# Minibinder against a DUF1499 domain-containing protein

The target is a DUF1499 domain-containing protein from the bacterial family Thermoactinomycetaceae. DUF stands for "domain of unknown function", and the sequence used here may be one domain of a longer protein. The binder is a minibinder of 87 residues, built mostly of helices.

Everything said here about structure and binding is calculated by computer; none of it has been measured at the bench.

Target sequence: MSFLRRMFSGVTETGERDPDPELRTRYYRAPVKEVGETLEQLPARLSSFRMVHHDRERHEIMLEYRNPLGGKHDVVVTLFAVSPVRVAVDIHAATRGKMIDLGWNKKCIQAIYQHLDDIHPRVSGA

Starting binder sequence: MNWEQVMKAVIKIVEEMTQEEMEEEAEALYEQNGSIEKMEEMLEKYRKYLEELRNNPNASVEEKIMMGVGVKIQEEALEIEKAKRAQ

Predicted complex (target, then binder):
Amino acid sequence: MSFLRRMFSGVTETGERDPDPELRTRYYRAPVKEVGETLEQLPARLSSFRMVHHDRERHEIMLEYRNPLGGKHDVVVTLFAVSPVRVAVDIHAATRGKMIDLGWNKKCIQAIYQHLDDIHPRVSGA
Amino acid sequence: MNWEQVMKAVIKIVEEMTQEEMEEEAEALYEQNGSIEKMEEMLEKYRKYLEELRNNPNASVEEKIMMGVGVKIQEEALEIEKAKRAQ
Repeated sequence: MSFLRRMFSGVTETGERDPDPELRTRYYRAPVKEVGETLEQLPARLSSFRMVHHDRERHEIMLEYRNPLGGKHDVVVTLFAVSPVRVAVDIHAATRGKMIDLGWNKKCIQAIYQHLDDIHPRVSGA
Repeated sequence: MNWEQVMKAVIKIVEEMTQEEMEEEAEALYEQNGSIEKMEEMLEKYRKYLEELRNNPNASVEEKIMMGVGVKIQEEALEIEKAKRAQ
């Protein structure tokens, strides 16, 4: 059962071949810089997120997510410039400490992708 | 799905855990909390949140089931760690 594995590991990440469609890598028609700027705006739209660091050379955006029970999750959004106008976005979310994940990591990933979908045209990964 | 059906699903999922998996989780929860008393406090916090979900018409069935599983795992983990100290 894949959700039991995610519960105990405390880690959820996206991937091209994840059986869960909501955890598959998403692609956007936008320059990598614009997608990074969109992610910098996420805490202003969703106060459960806090900006930790934007590594512009690696195209990594590090966030903190606070779940409803006050537990914290470490989040890394990684941007891959497929072309000057096409970006692949992967997200890694991990429970801080040894607390088991009760679906918070997936909710976190879904919220980040929804924020991106609201602003940038989503395209296929082919 | 009513609350009775939610809790039946919760029990079914928890029953899929092996004894080894449950014992590993119990040990991790004890180390995280530091004492039986702290495990009891954490369990009560989770139980209160589950009751809030029960009374929230906007909470999804998935949310209720996942939190119910979390509460049941913590209940069983607590009994395991208490039994170790009763010896």

The target site has three parts. An N-terminal helix offers Phe3, Leu4, Arg6, Met7 and Phe8. A loop runs from Lys98 to Gly103, with Met99, Ile100 and Leu102 as its greasy members. Next to it, a helix carries Trp104, Lys106 and Lys107. Leu69 and Asp20 add to the edges from other loops. The surface is therefore largely hydrophobic, with a cluster of positive charge from arginine and lysines.

Each candidate below carries one replacement and is compared with the incumbent, the best design so far. The starting design is the first incumbent.

## Binder helix 2 and the 98–103 loop

The first candidate is L29I, on binder helix 2. Set against the incumbent, it is predicted to be better, by a wide margin. The starting design has no pose clear enough to show what Leu29 does, and in the new model Ile29 itself has no lasting contact with the target. The two side chains are equally greasy and differ only in shape, so the contacts do not explain the gain. L29I is carried forward.

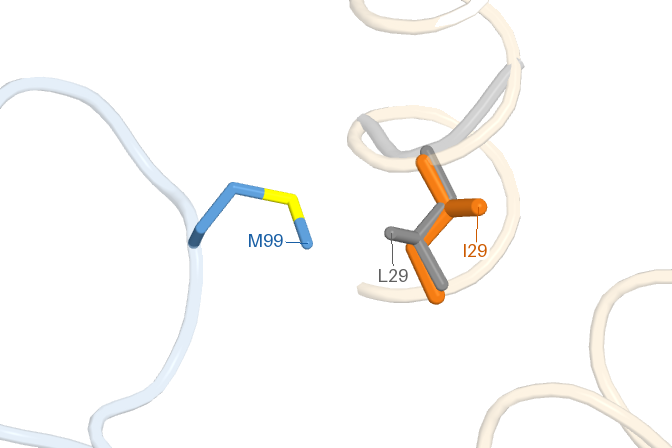
L29I near target Met99, with the old binder laid onto the new pose; the old side chain is gray, the new one orange and the target's residues blue. The close-ups each come from a single predicted structure, whose polar contacts are dashed; the discussion ignores those that don't recur across predictions.

## Binder helix 3 and Trp104

Y49W changes a residue on binder helix 3. The complex between the target and this candidate is predicted to bind far less tightly than the incumbent. In the incumbent, Tyr49 rests against target Pro68, Leu69 and Trp104. With tryptophan in its place, the model no longer settles on a trustworthy pose, so the new contacts cannot be read. One possible reason is size: tryptophan is bulkier than tyrosine and may not fit the same space. Tyr49 stays.

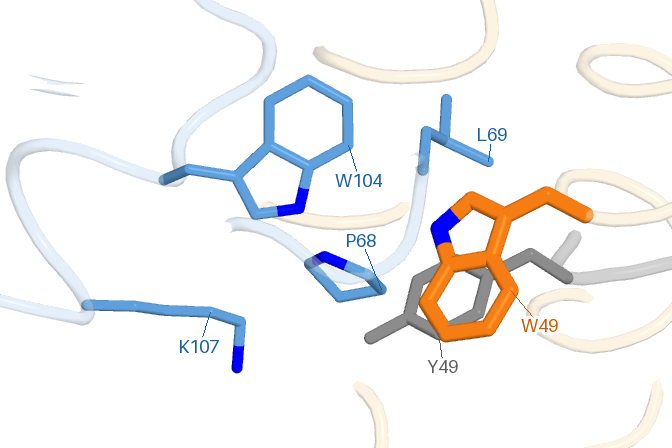
Y49W beside target Pro68, Leu69, Trp104 and Lys107.

## Binder helix 4, from Lys107 to Ile100

V69A trims a side chain on binder helix 4. For this candidate, the predicted strength of binding shrinks. Val69 touches target Met7 in the incumbent, and Ala69 has no stable partner. Nearby, binder Met67 moves from target Leu69 to Trp104, and binder Ala28 lets go of Lys98. Alanine is smaller than valine, so the likely loss is hydrophobic contact with Met7. The valine is kept.

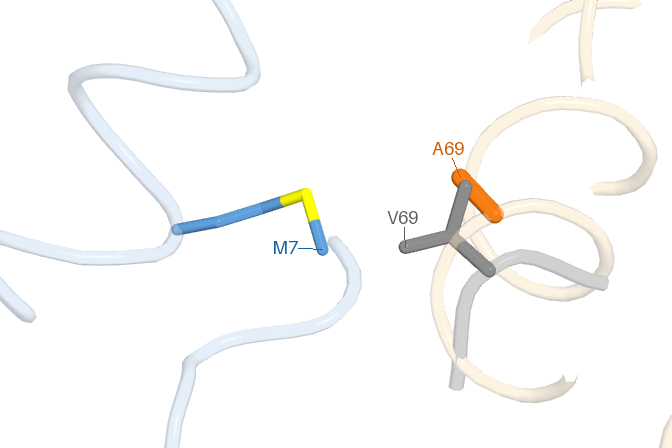
V69A beside target Met7.

E63L is also on helix 4. If tested, it should come out well behind the incumbent. Glu63 forms a salt bridge with target Lys107 and lies against it. Leucine has no charge to offer that lysine, which is a plausible reason for the drop. The variant has no dependable pose, so where Leu63 would go remains unknown. The incumbent is unchanged.

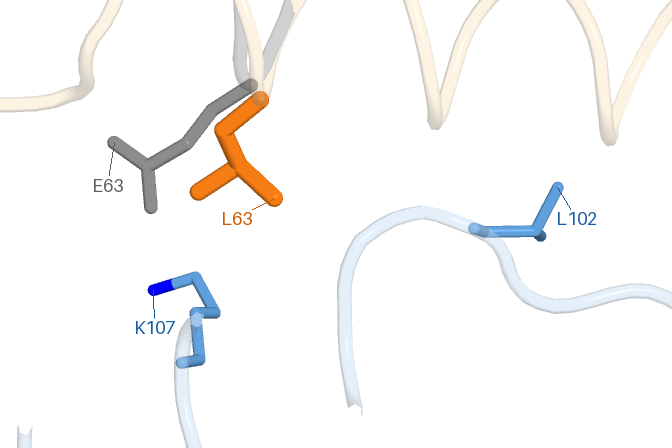
E63L near target Leu102 and Lys107, with the variant laid onto the earlier design's pose.

I73L swaps one branched, greasy side chain for another of the same size, further along helix 4. My guess, from the predictions, is that it strengthens binding considerably. Both Ile73 and Leu73 sit against target Ile100, so the direct contact looks the same. The differences are elsewhere: binder Glu25 now hydrogen-bonds to the backbone of Ile100, Ala28 meets Met99, and Glu62 pairs with Arg6, while Ile13 gives up Phe3. Perhaps the altered shape of residue 73 lets its neighbors settle better. I73L joins L29I in the incumbent.

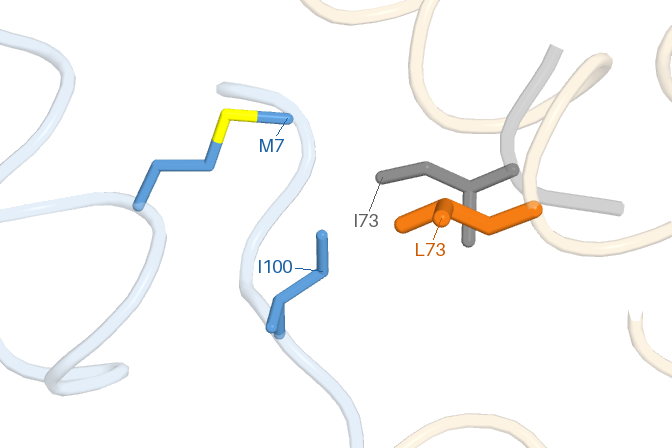
I73L beside target Met7 and Ile100.

## Binder helix 4 at the Arg6 and Lys106 charges

In the new incumbent, Glu62 on helix 4 touches target Phe3 and forms salt bridges with Arg6 and Lys106. It also lies near target Asp20, which carries the same negative charge.

The next candidate is E62P. It is this variant whose binding is assessed here, and that binding is predicted to be far weaker than the incumbent's. Proline removes the charge that Arg6 and Lys106 were paired with, and it is also poorly suited to the middle of a helix. Either could explain why no reliable pose emerges. Glu62 is retained.

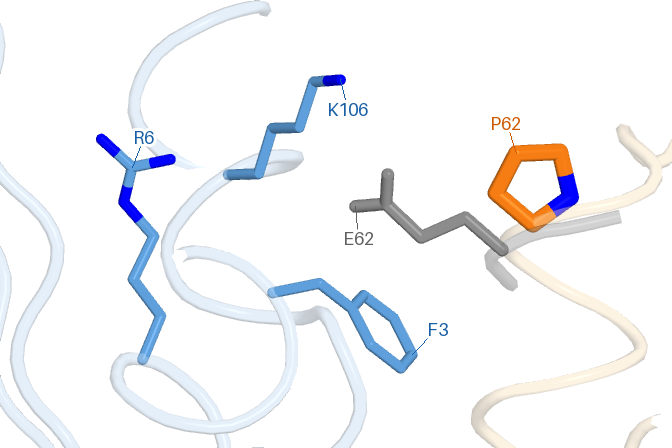
E62P beside target Phe3, Arg6 and Lys106.

E62Y tries an aromatic ring at the same position. Set against the incumbent, it is predicted to be worse. Tyr62 finds new contacts with target Gly103 and Lys106 but loses Phe3 and both salt bridges. Other binder residues shift too: Glu21 gains Phe8 and Ile29 gains Met99, while Ile13 loses Leu4, Ile65 loses Phe3 and Met66 loses Gly103. A neutral ring probably cannot make up for the missing negative charge. Glutamate stays here.

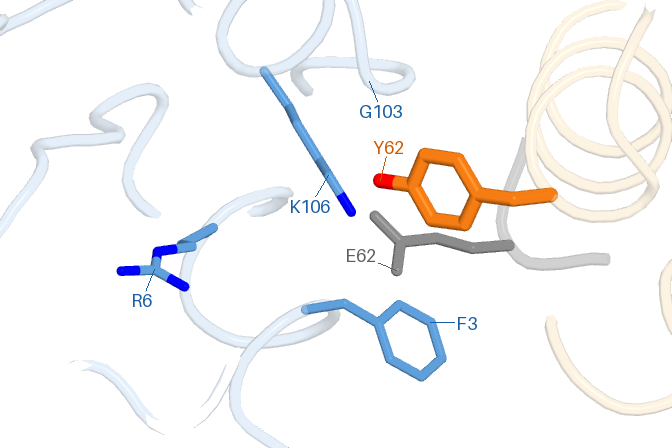
E62Y beside target Phe3, Arg6, Gly103 and Lys106.

M66S puts a small polar side chain on helix 4, where the incumbent has a long greasy one. The complex with this candidate is predicted to bind about as tightly as the incumbent. Met66 touches target Phe3, Met7, Leu102 and Gly103; Ser66 keeps only Met7 and Leu102. Losing hydrophobic contact would normally be expected to cost something, so the contacts do not account for the tie. With no clear advantage, M66S is not carried forward.

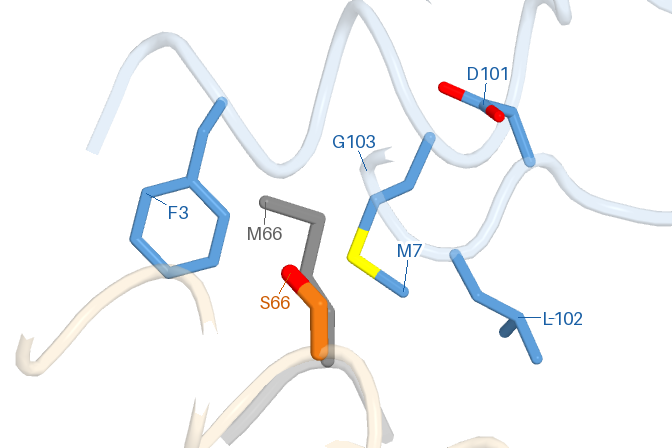
M66S beside target Phe3, Met7, Asp101, Leu102 and Gly103.

E62D keeps the negative charge at position 62 but shortens the side chain. For this candidate, the predicted strength of binding shrinks sharply. Asp62 still touches target Phe3, yet both salt bridges are gone, and so is the close approach to Asp20. Binder Ala28 also loses Met99, and Leu73 loses Ile100. The inference is one of reach: aspartate is shorter than glutamate and seems unable to hold Arg6 and Lys106. The incumbent keeps Glu62.

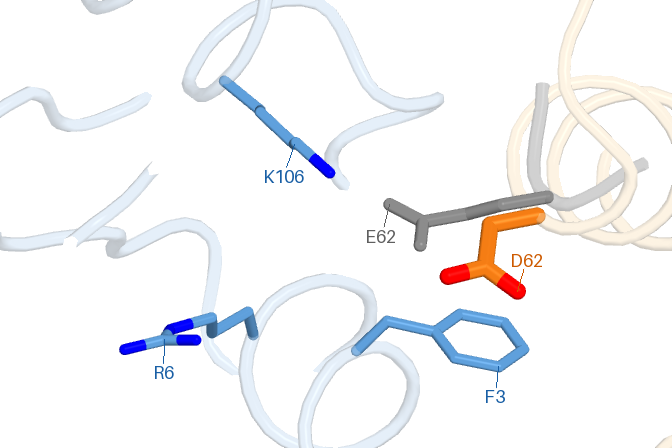
E62D beside target Phe3, Arg6 and Lys106.

## Binder helices 2 and 3 across Ile100 and Leu69

E25F is on helix 2. If tested, it should come out far behind the incumbent. Glu25 rests on target Ile100 and hydrogen-bonds to that residue's backbone. Phe25 still reaches Ile100 and adds Phe8, but it has no polar group to replace the hydrogen bond, which may be why the extra greasy contact does not pay. Binder Ala28 also drops Met99. Glu25 remains in place.

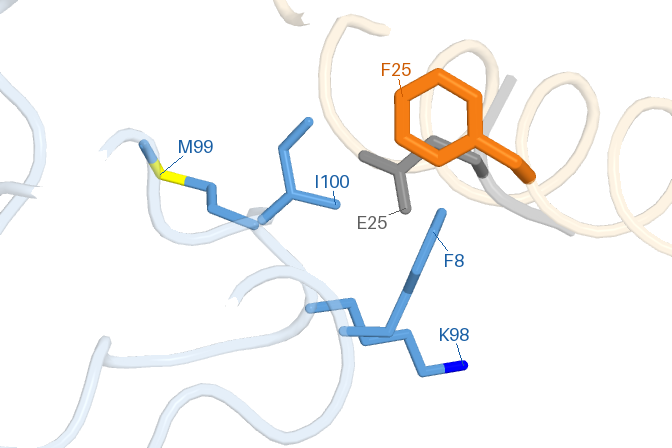
E25F beside target Phe8, Lys98, Met99 and Ile100.

Y46M replaces an aromatic side chain on helix 3 with a flexible, greasy one. My guess, from the predictions, is that it strengthens binding. Tyr46 touches target Leu69 and Leu102, whereas Met46 keeps only Leu69, and binder Met67 loses its own contact with Leu69. On paper this is a net loss, so the contacts leave the improvement unexplained. Y46M is carried forward beside L29I and I73L.

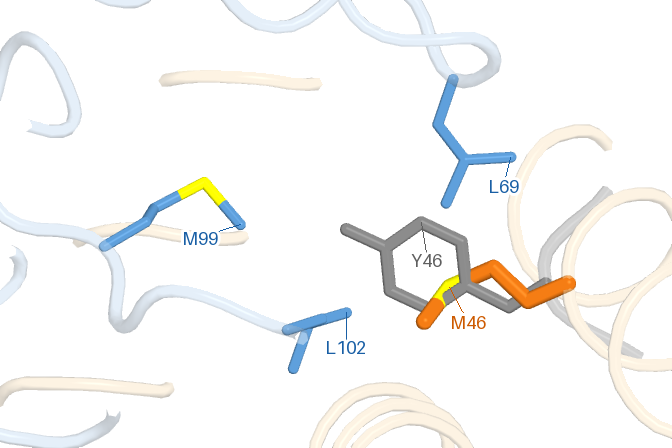
Y46M beside target Leu69, Met99 and Leu102.

E25D returns to position 25 with a shorter acid. It is this variant whose binding is assessed here, and that binding is predicted to be far weaker than the incumbent's. Glu25 lies against target Ile100; Asp25 turns up at Phe8 instead, and the whole pose moves. Binder Ile29 gains Ile100, Glu31 gains a salt bridge with Lys98 and Tyr49 gains Pro68, but Ile13 loses Phe8 and Ala28 loses Lys98. As the charge is unchanged, the shorter length is the likelier culprit. Glutamate is kept.

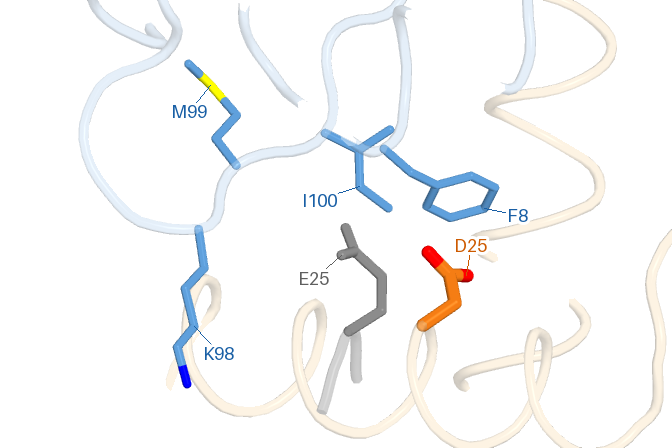
E25D beside target Phe8, Lys98, Met99 and Ile100.

## Binder helix 1 on the target's N-terminal helix

I13F enlarges a greasy residue on helix 1. Set against the incumbent, it is predicted to be worse. Ile13 and Phe13 touch the same two target residues, Leu4 and Phe8, so the direct contacts show no loss. Elsewhere, binder Glu25 leaves Ile100 for Phe8, while Glu31 gains Lys98 and Tyr49 gains Pro68. The larger ring may push its surroundings out of place, though that is only an inference. Ile13 stays.

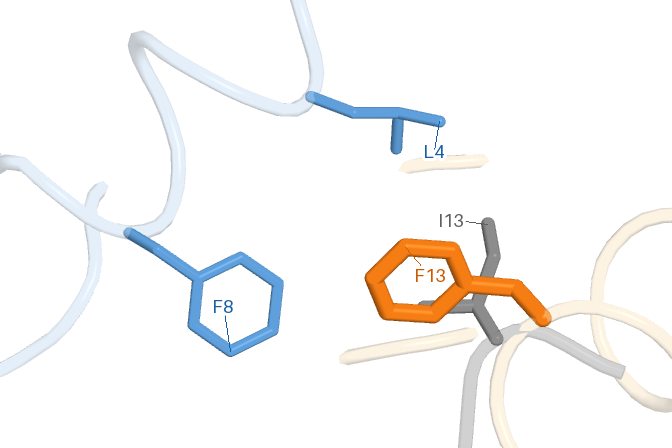
I13F beside target Leu4 and Phe8.

## Back on binder helices 4 and 2

M67V shortens a greasy side chain on helix 4. The complex with this candidate is predicted to bind far less tightly than the incumbent. Met67 spans target Leu102 and Trp104; Val67 holds only Leu102. The shorter side chain probably gives up valuable contact with the tryptophan. Glu25 also loses Ile100, and new contacts from Glu31 to Lys98 and Tyr49 to Pro68 do not rescue the design. Methionine is retained.

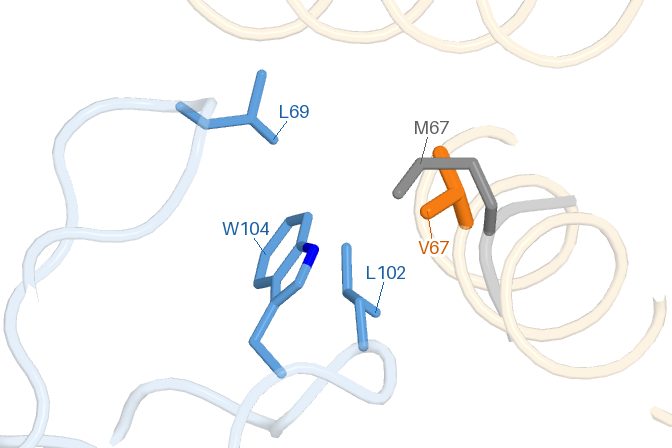
M67V beside target Leu69, Leu102 and Trp104.

E62R reverses the charge at position 62. For this candidate, the predicted strength of binding falls a long way. Arg62 has only a fleeting contact with target Lys106, and the pose moves. Binder Ile13 and Met17 lose Phe8, and Glu25 loses Ile100, while Tyr49, Met66 and Met67 pick up Pro68, Phe8 and Leu69 respectively. A positive side chain facing Arg6 and Lys106 should be repelled, which fits the result. Glu62 stays.

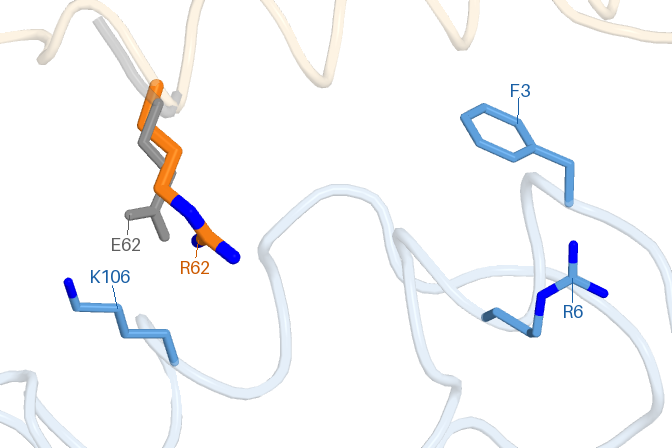
E62R beside target Phe3, Arg6 and Lys106.

E25L puts a greasy side chain of moderate size at position 25. If tested, it should come out far behind the incumbent. Leu25 touches target Phe8 rather than Ile100. Binder Ile13 trades Phe8 for Phe3, and Met42 loses Leu69, while Glu31 gains Lys98 and Tyr49 gains Pro68. Leucine lacks the polar, charged end of glutamate, a likely part of the cost. Glu25 is kept.

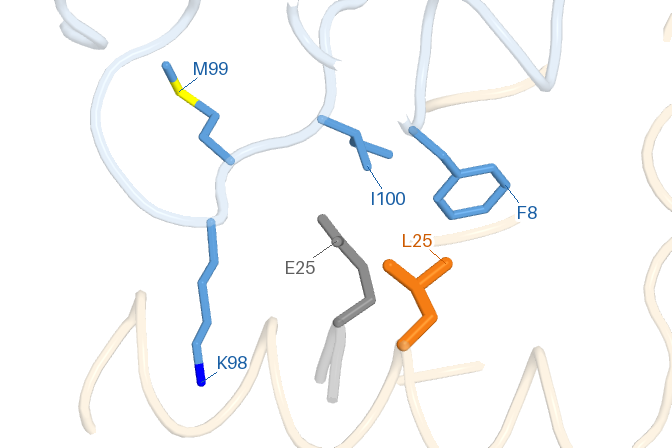
E25L beside target Phe8, Lys98, Met99 and Ile100.

## The final design

The overall best is the starting design with L29I + I73L + Y46M, and it is predicted to bind far better than the start.

Final binder sequence: MNWEQVMKAVIKIVEEMTQEEMEEEAEAIYEQNGSIEKMEEMLEKMRKYLEELRNNPNASVEEKIMMGVGVKLQEEALEIEKAKRAQ

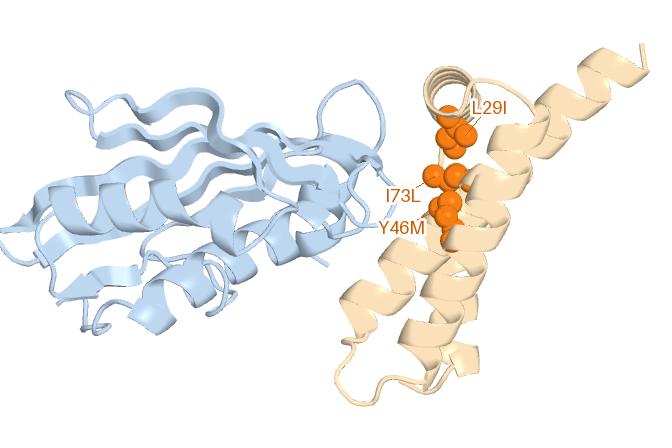
The whole final complex, with the target pale blue, the binder pale orange and the side chains that differ from the start shown as orange spheres.

## What this target wants from a binder

The predictions favor a greasy interface with well-placed acids around it. On binder helix 4, Glu62 is the clearest case. It faces target Arg6 and Lys106, and losing the charge, shortening the side chain or reversing its sign all hurt. Glu63 appears to play a similar part at Lys107, though only leucine has been tried there.

Position 25 also favors glutamate. Aspartate, leucine and phenylalanine all fare much worse, so neither charge alone nor greasy contact alone seems to be enough near Ile100.

Among the hydrophobic positions, Met67 suits Leu102 and Trp104, Val69 suits Met7, and Ile13 suits Leu4 and Phe8. Trimming the first two or enlarging the third is predicted to cost binding. Tyr49, by Trp104, does not appear to tolerate tryptophan. Position 66 looks more forgiving, as serine does about as well as methionine.

Subtle changes of shape can matter too: isoleucine at 29, leucine at 73 and methionine at 46 are all favored, although their contacts only partly explain why, or not at all. The main things to avoid are positive charge facing Arg6 and Lys106, shortened acids at 25 and 62, and the assumption that more contacts mean tighter predicted binding.